Side-chain swaps in a nanobody against a Legionella DUF2188 protein

The target was a DUF2188 domain-containing protein from Legionella israelensis, possibly a single domain of it. The site examined was a helix bearing small, nonpolar and charged side chains, together with neighbouring strands.

Target sequence: MKGKCYSKINDLKKEKRMEAYHVFPHETKGWEVRKTNAREASGYFKTKQAAIDSARALSQAEGIELFIHDRKNKIDEKR

Starting nanobody sequence: QVQLVESGGGLVQAGGSLRLSCAASESISSFGAMGWFRQAPGPEREFVATILWEGGLTYYRNSVKGRFTISRDNAKNTVYLQMNNMKPEDTAVYYCAALERGGGVYRARYDYWGQGTQVTVSS

Co-folded model of the target and the binder:
């Protein structure tokens, strides 16, 4: 069941609507979960699914969106 | 069919402790995460804590960090929430939830939910 996790908030509208959790591949630590503009990652995970599970748990707690970035870098193919 | 059954709720005085249990009907190794949510009268259900299968990593709502601890016993297919130094603001129905491994990136909720257990903290 999806609850409302937002505050009453047109008052925070720009910053809140731009906030999200992101899952990124990470060069050495597997997968990174990070909130928009956060100075530190929320966590690092060996597998994509573990990162997704963590990010879903956090995004649901705060009522903000989740984006998964599954980039196959052209850099990896050039190496 | 997955069933989650909470127990351990009740009445506790402020400053006291209570431990909740959530027994799963199948091995908890089949979930990517399990967690606890709570709902007080009026507002929406809020996240409390989660434990990830990967590495046993734990995450907490800021207002409970240092007071609540989530843990698991894989042999008993059970997840626990130890609640210490409880405050009246912790009064709520507490729900156990589980996130299936895999699944779509756009789902914004846990897949399975228990029936809830009432926790009441008196002054």
């Amino acid at each position: 069941m999806k609850g409302k996790c937002y505050s009453k908030i047109n008052d925070l509208k720009k910053e809140k609507r731009m906030e999200a959790y992101h899952v990124f591949p990470h060069e050495t630590k597997g997968w990174e979960v990070r909130k928009t503009n956060a100075r530190e990652a929320s966590g690092y995970f060996k597998t994509k699914q573990a990162a997704i599970d963590s990010a879903r748990a956090l995004s649901q707690a705060e009522g903000i969106e989740l984006f998964i970035h599954d980039r196959k870098n052209k850099i990896d193919e050039k190496r | 069919q997955v069933q989650l059954v909470e127990s351990g709720g009740g009445l506790v005085q402020a400053g006291g402790s209570l431990r909740l249990s959530c027994a799963a009907s199948e091995s908890i190794s089949s979930f990517g995460a399990m967690g606890w949510f709570r709902q007080a009268p009026g507002p929406e259900r809020e996240f409390v804590a989660t434990i990830l299968w990967e590495g046993g990593l734990t995450y907490y709502r800021n207002s409970v960090k240092g007071r609540f601890t989530i843990s698991r016993d894989n042999a008993k297919n059970t997840v626990y929430l130890q609640m210490n130094n409880m405050k009246p603001e912790d009064t709520a129905v507490y729900y156990c939830a589980a996130l299936e491994r895999g699944g779509g990136v756009y789902r914004a909720r846990y897949d399975y939910w228990g029936q809830g257990t009432q926790v009441t903290v008196s002054s």

All structures and outcomes here reflect computed predictions of the interface, not laboratory measurements. Numbering is sequential along each chain and follows no antibody scheme; residues belong to the nanobody unless marked as the target's. Each mutant was built on and compared with the reference, the best design up to that point. The first reference was the starting nanobody, which could not be placed reliably on the target.

The first mutant, L99W with R107Y in CDR3, was predicted to impair binding. Both swaps introduced aromatic rings, but with the binding mode still uncertain, no contact could explain the loss. Neither was kept.

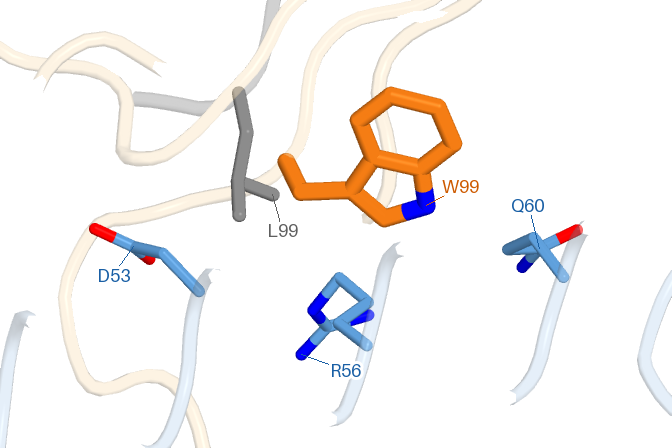
L99W with target D53, R56 and Q60, showing the old side chain in gray, the new one in orange and target residues in blue. Dashes in these pictures mark polar contacts in a single prediction; some don't hold up in repeat predictions, and the text doesn't count them.

Pairing L57F in CDR2 with G102A in CDR3 was also predicted to impair binding. The larger side chains left the nanobody without a settled position, so the cause was unclear, and the mutant was dropped.

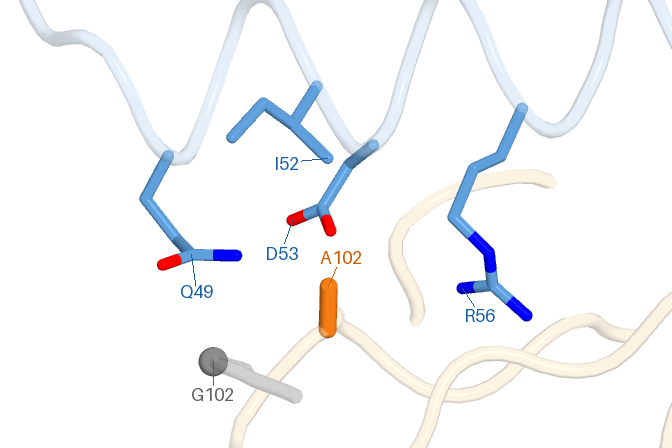
G102A with target Q49, I52, D53 and R56.

L52A in CDR2 with R107K left predicted binding about the same. Trimming the leucine and exchanging one positive side chain for another yielded no dependable interface, and the starting design remained the reference.

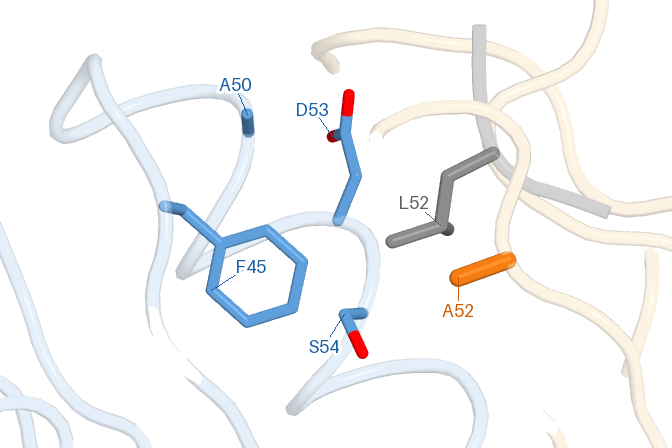
L52A with target F45, A50, D53 and S54.

The CDR2 swaps T50V and L52I were predicted to improve binding greatly. The nanobody now took a defined position, with I52 resting against target S54 and V50 grazing target L58. Replacing the threonine hydroxyl with a methyl group may have suited that leucine, while isoleucine changed the shape presented to the helix, but their effects could not be separated. This mutant became the reference.

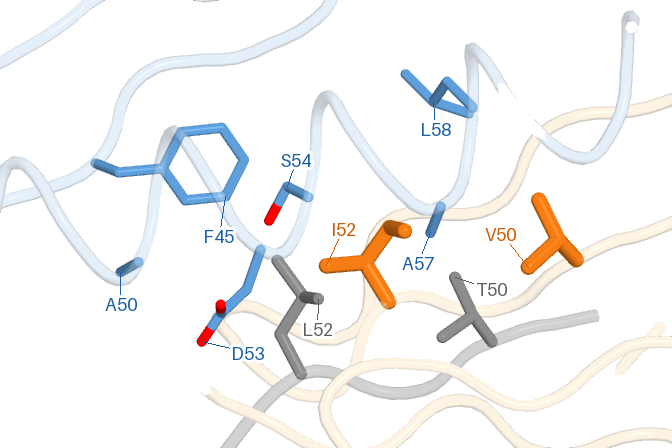
L52I and T50V with target F45, A50, D53, S54, A57 and L58.

In CDR3, L99I with A108R was predicted to improve binding. L99 had lain against target R56 and A57, and I99 reached target D53 as well. A108 had made a backbone hydrogen bond to target Q60, whereas R108 formed a salt bridge with target E65. Elsewhere, I52 gained contact with target F45 and D111 paired with target R56, although E100 and G102 lost their backbone hydrogen bonds to that arginine. The added packing and charge pairing plausibly outweighed the losses, and both swaps were carried forward.

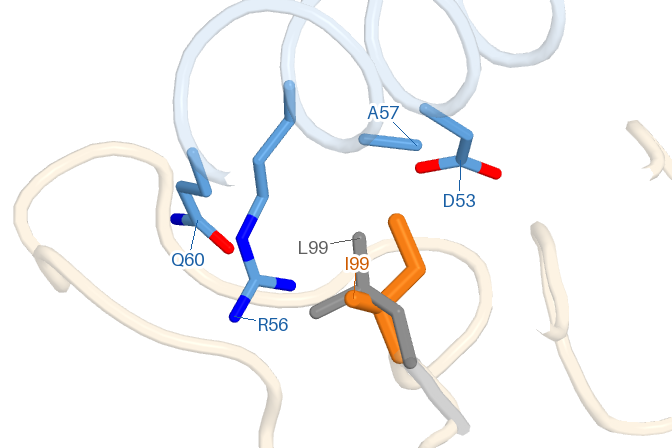
L99I with target D53, R56, A57 and Q60.

The next mutant combined G32A in CDR1 with I52L and was predicted to improve binding. Where glycine had only brushed target D53, the alanine packed against it. The restored L52 kept the isoleucine's contacts with target F45 and S54 and added target L58. F47 also met target E62, and Y110 met target A61. Both recent salt bridges disappeared, as did the contact of I99 with target D53, suggesting that overall fit mattered more than those charge pairs. This became the new reference.

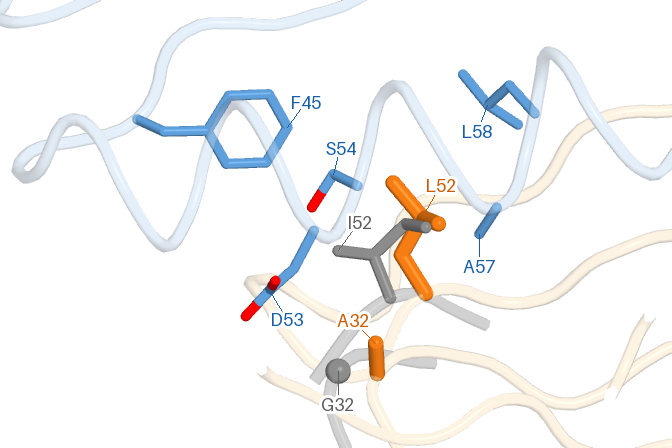
I52L and G32A with target F45, D53, S54, A57 and L58.

I99D with G102I was predicted to impair binding severely. D99 formed a salt bridge with target R56 in place of the isoleucine's packing against target R56 and A57. I102 lacked the glycine's backbone hydrogen bond to target D53 and made only glancing contacts. The charge pair probably could not repay the lost packing and hydrogen bond, and the mutant was discarded.

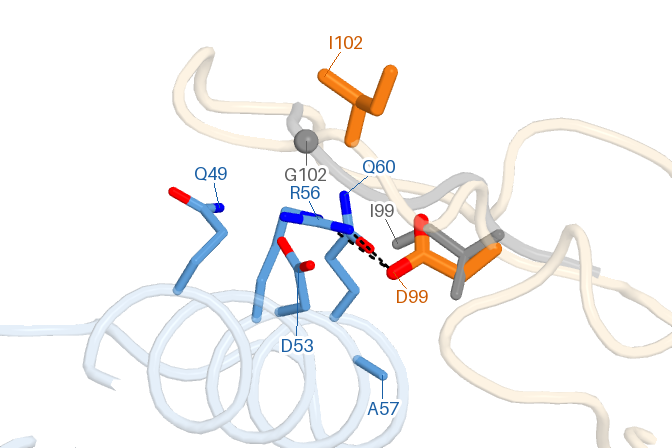
I99D and G102I with target Q49, D53, R56, A57 and Q60.

With Y59V in CDR2 and R109P in CDR3, predicted binding was essentially unchanged. Y59 had packed against target S42 and L58 and hydrogen-bonded to the backbone of that serine; valine kept only the leucine contact. Position 109 stayed marginal, skimming target Q60. New contacts of L57 with target S42 and R107 with target S59 may have compensated. The reference stood.

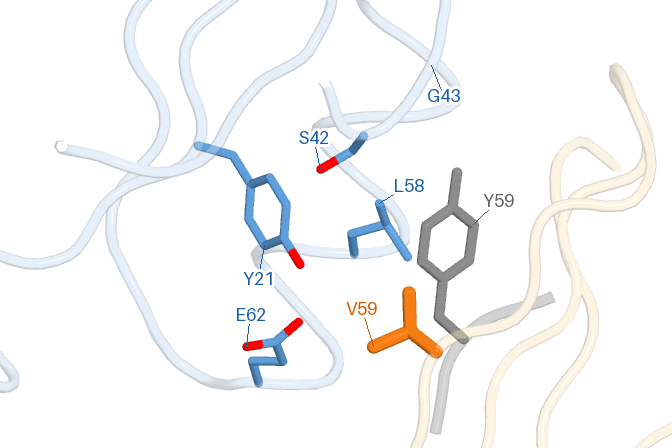
Y59V with target Y21, S42, G43, L58 and E62.

A33V in CDR1 with Y59F was predicted to impair binding sharply and was not kept. F59 preserved the tyrosine's packing without its hydrogen bond, and V33 pressed on target A57, which alanine had scarcely reached. R108 regained its salt bridge, but R107 came against the like-charged target R56, F47 lost target E62, and E54 lost target A50. Since the previous mutant had tolerated losing the same hydrogen bond, crowding at position 33 was the likelier cause, though it was not isolated.

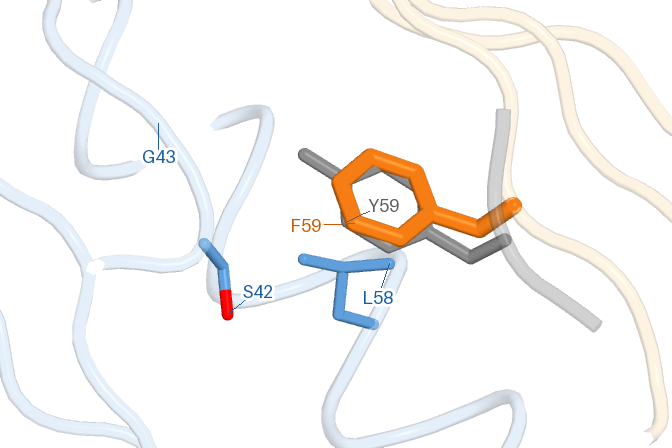
Y59F with target S42, G43 and L58.

Combining Y59K with I99V made little difference to predicted binding. K59 retained only target L58, and V99 only target A57. F47 and Y110 lost their respective contacts with target E62 and A61, and R107 approached target R56. A renewed salt bridge between D111 and target R56 may have offset these costs. Neither swap was adopted.

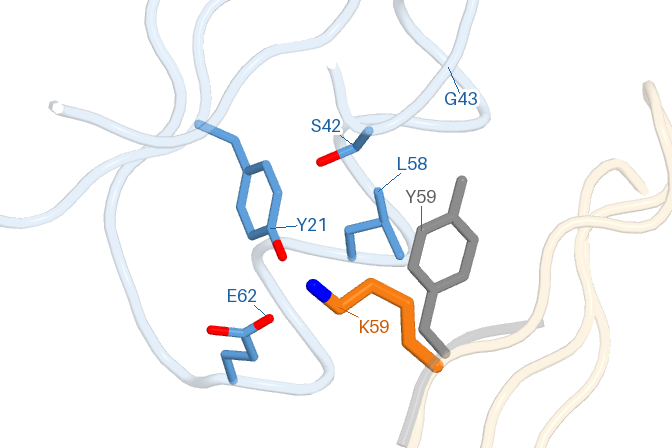
Y59K with target Y21, S42, G43, L58 and E62.

L52D with the CDR3 swap R101F was predicted to impair binding greatly and was rejected. Aspartate offered a hydrogen bond to target S54 but gave up the leucine's packing across target F45, S54 and L58. Position 101 lay at the fringe of target D53 and R56 before and after, so placing a charge against a largely nonpolar patch seemed the more probable cause.

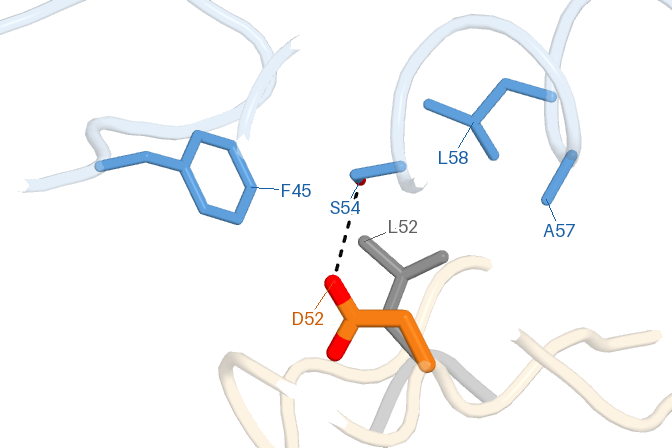
L52D with target F45, S54, A57 and L58.

Y59L with I99V was predicted to leave binding much as it was. L59 exchanged target S42 for target E62 while keeping target L58, and V99 again held only target A57. L57 picked up target S42 and D111 paired with target R56, perhaps balancing contacts lost by F47, L52 and E54. The reference was retained.

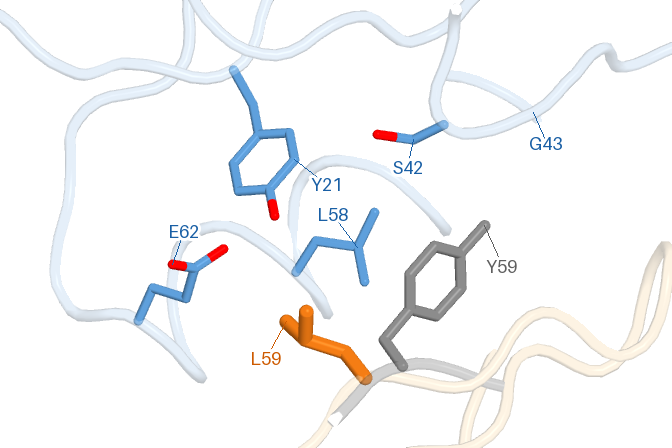
Y59L with target Y21, S42, G43, L58 and E62.

The mutant carrying L57A and G102K was predicted to impair binding. K102 preserved the backbone hydrogen bond to target D53 and added packing against target Q49, but A57 had no lasting contact where leucine had covered target F45. Uncovering part of that ring may explain the decline. Both swaps were dropped.

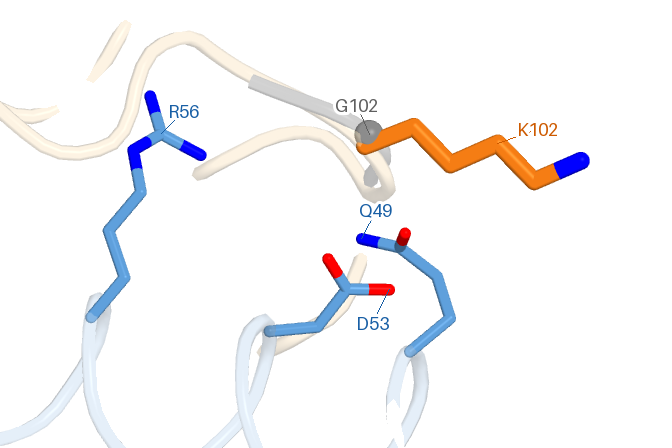
G102K with target Q49, D53 and R56.

E54G in CDR2 with G104Y in CDR3 was predicted to impair binding severely. E54 had packed against target F45 and A50, whereas glycine hardly reached the ring, and L52 lost its contact with it too. Y104 made a backbone hydrogen bond to target R56, which G104 had only grazed, but this apparently did not make up for the lost packing. The mutant was set aside.

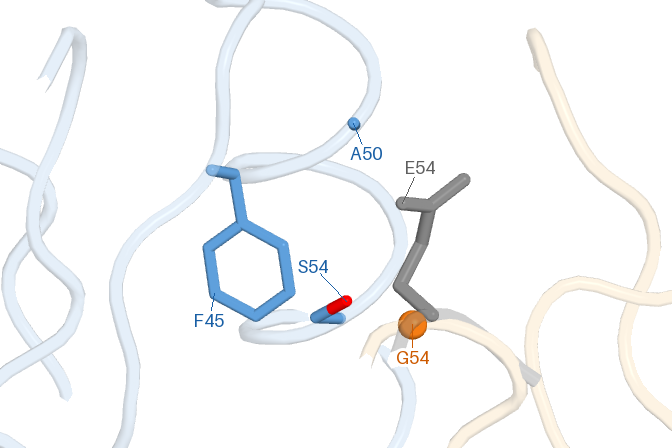
E54G with target F45, A50 and S54.

Together, A33I and E54A were predicted to impair binding greatly and were not retained. The nanobody could no longer be placed with confidence, so no new contacts could be assigned. Extra bulk beside target A57, reduced packing against target F45 and A50, or both could have been responsible.

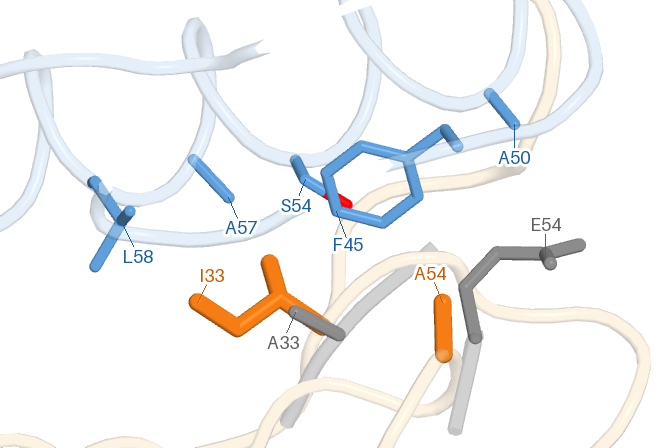
E54A and A33I with target F45, A50, S54, A57 and L58.

A33Y with the CDR3 swap G103Q was likewise predicted to impair binding severely, and left no reliable binding mode. The original small residues had lightly touched target A57 and R56, respectively. Crowding was plausible, since every mutant that enlarged position 33 fared far worse, although each carried a second swap. The reference stayed in place.

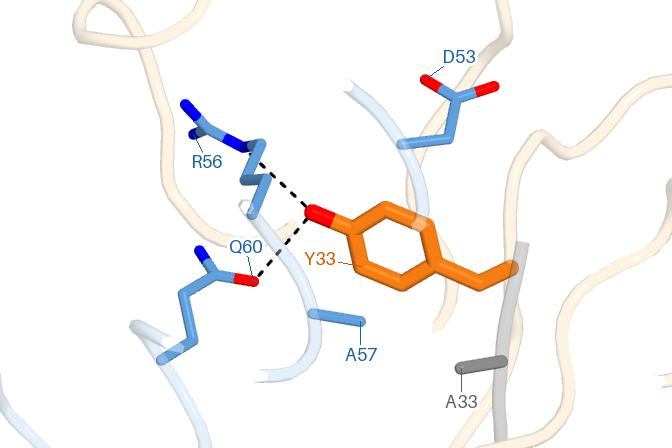
A33Y with target D53, R56, A57 and Q60.

The best design overall was the reference established by G32A and I52L. It differed from the start by G32A, T50V, L99I and A108R, had a confidently modelled interface, and was predicted to bind far better.

Final nanobody sequence: QVQLVESGGGLVQAGGSLRLSCAASESISSFAAMGWFRQAPGPEREFVAVILWEGGLTYYRNSVKGRFTISRDNAKNTVYLQMNNMKPEDTAVYYCAAIERGGGVYRRRYDYWGQGTQVTVSS

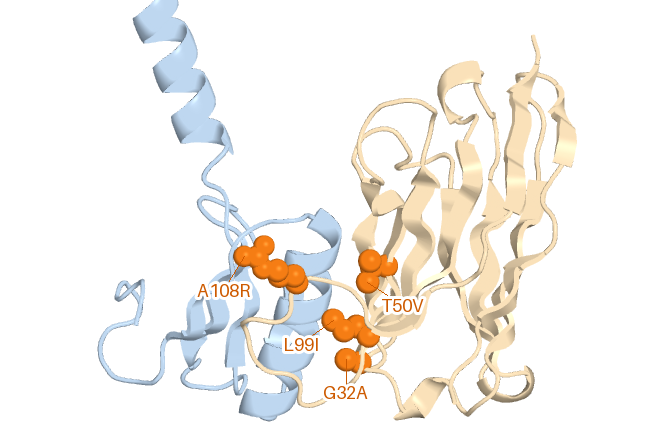
The final complex, with the target in pale blue, the nanobody in pale orange and side chains that differ from the start as orange spheres.

The predictions favored close packing along the target helix and over target F45. In CDR2, L52, E54 and L57 covered that ring, suggesting a need for a branched nonpolar residue at 52 and side chains long enough to reach from 54 and 57. Along the helix, the small A32 met target D53 and the aliphatic I99 met target R56 and A57, while E100 and G102 made backbone hydrogen bonds to target R56 and D53. The aromatic F37, F47 and Y110 gathered around target A61, and V105 lay against target L66 and I68, though these four were never varied. Position 59 accepted tyrosine, valine, lysine or leucine in the combinations tried, each reaching target L58. V50 and R108 arrived in favorable pairs, but their own contributions remained uncertain.

Within the limits of paired swaps, the predictions favored keeping position 33 small, avoiding aspartate at 52 and 99, and not trimming 54 or 57. They did not favor giving up this central packing for a new salt bridge or hydrogen bond.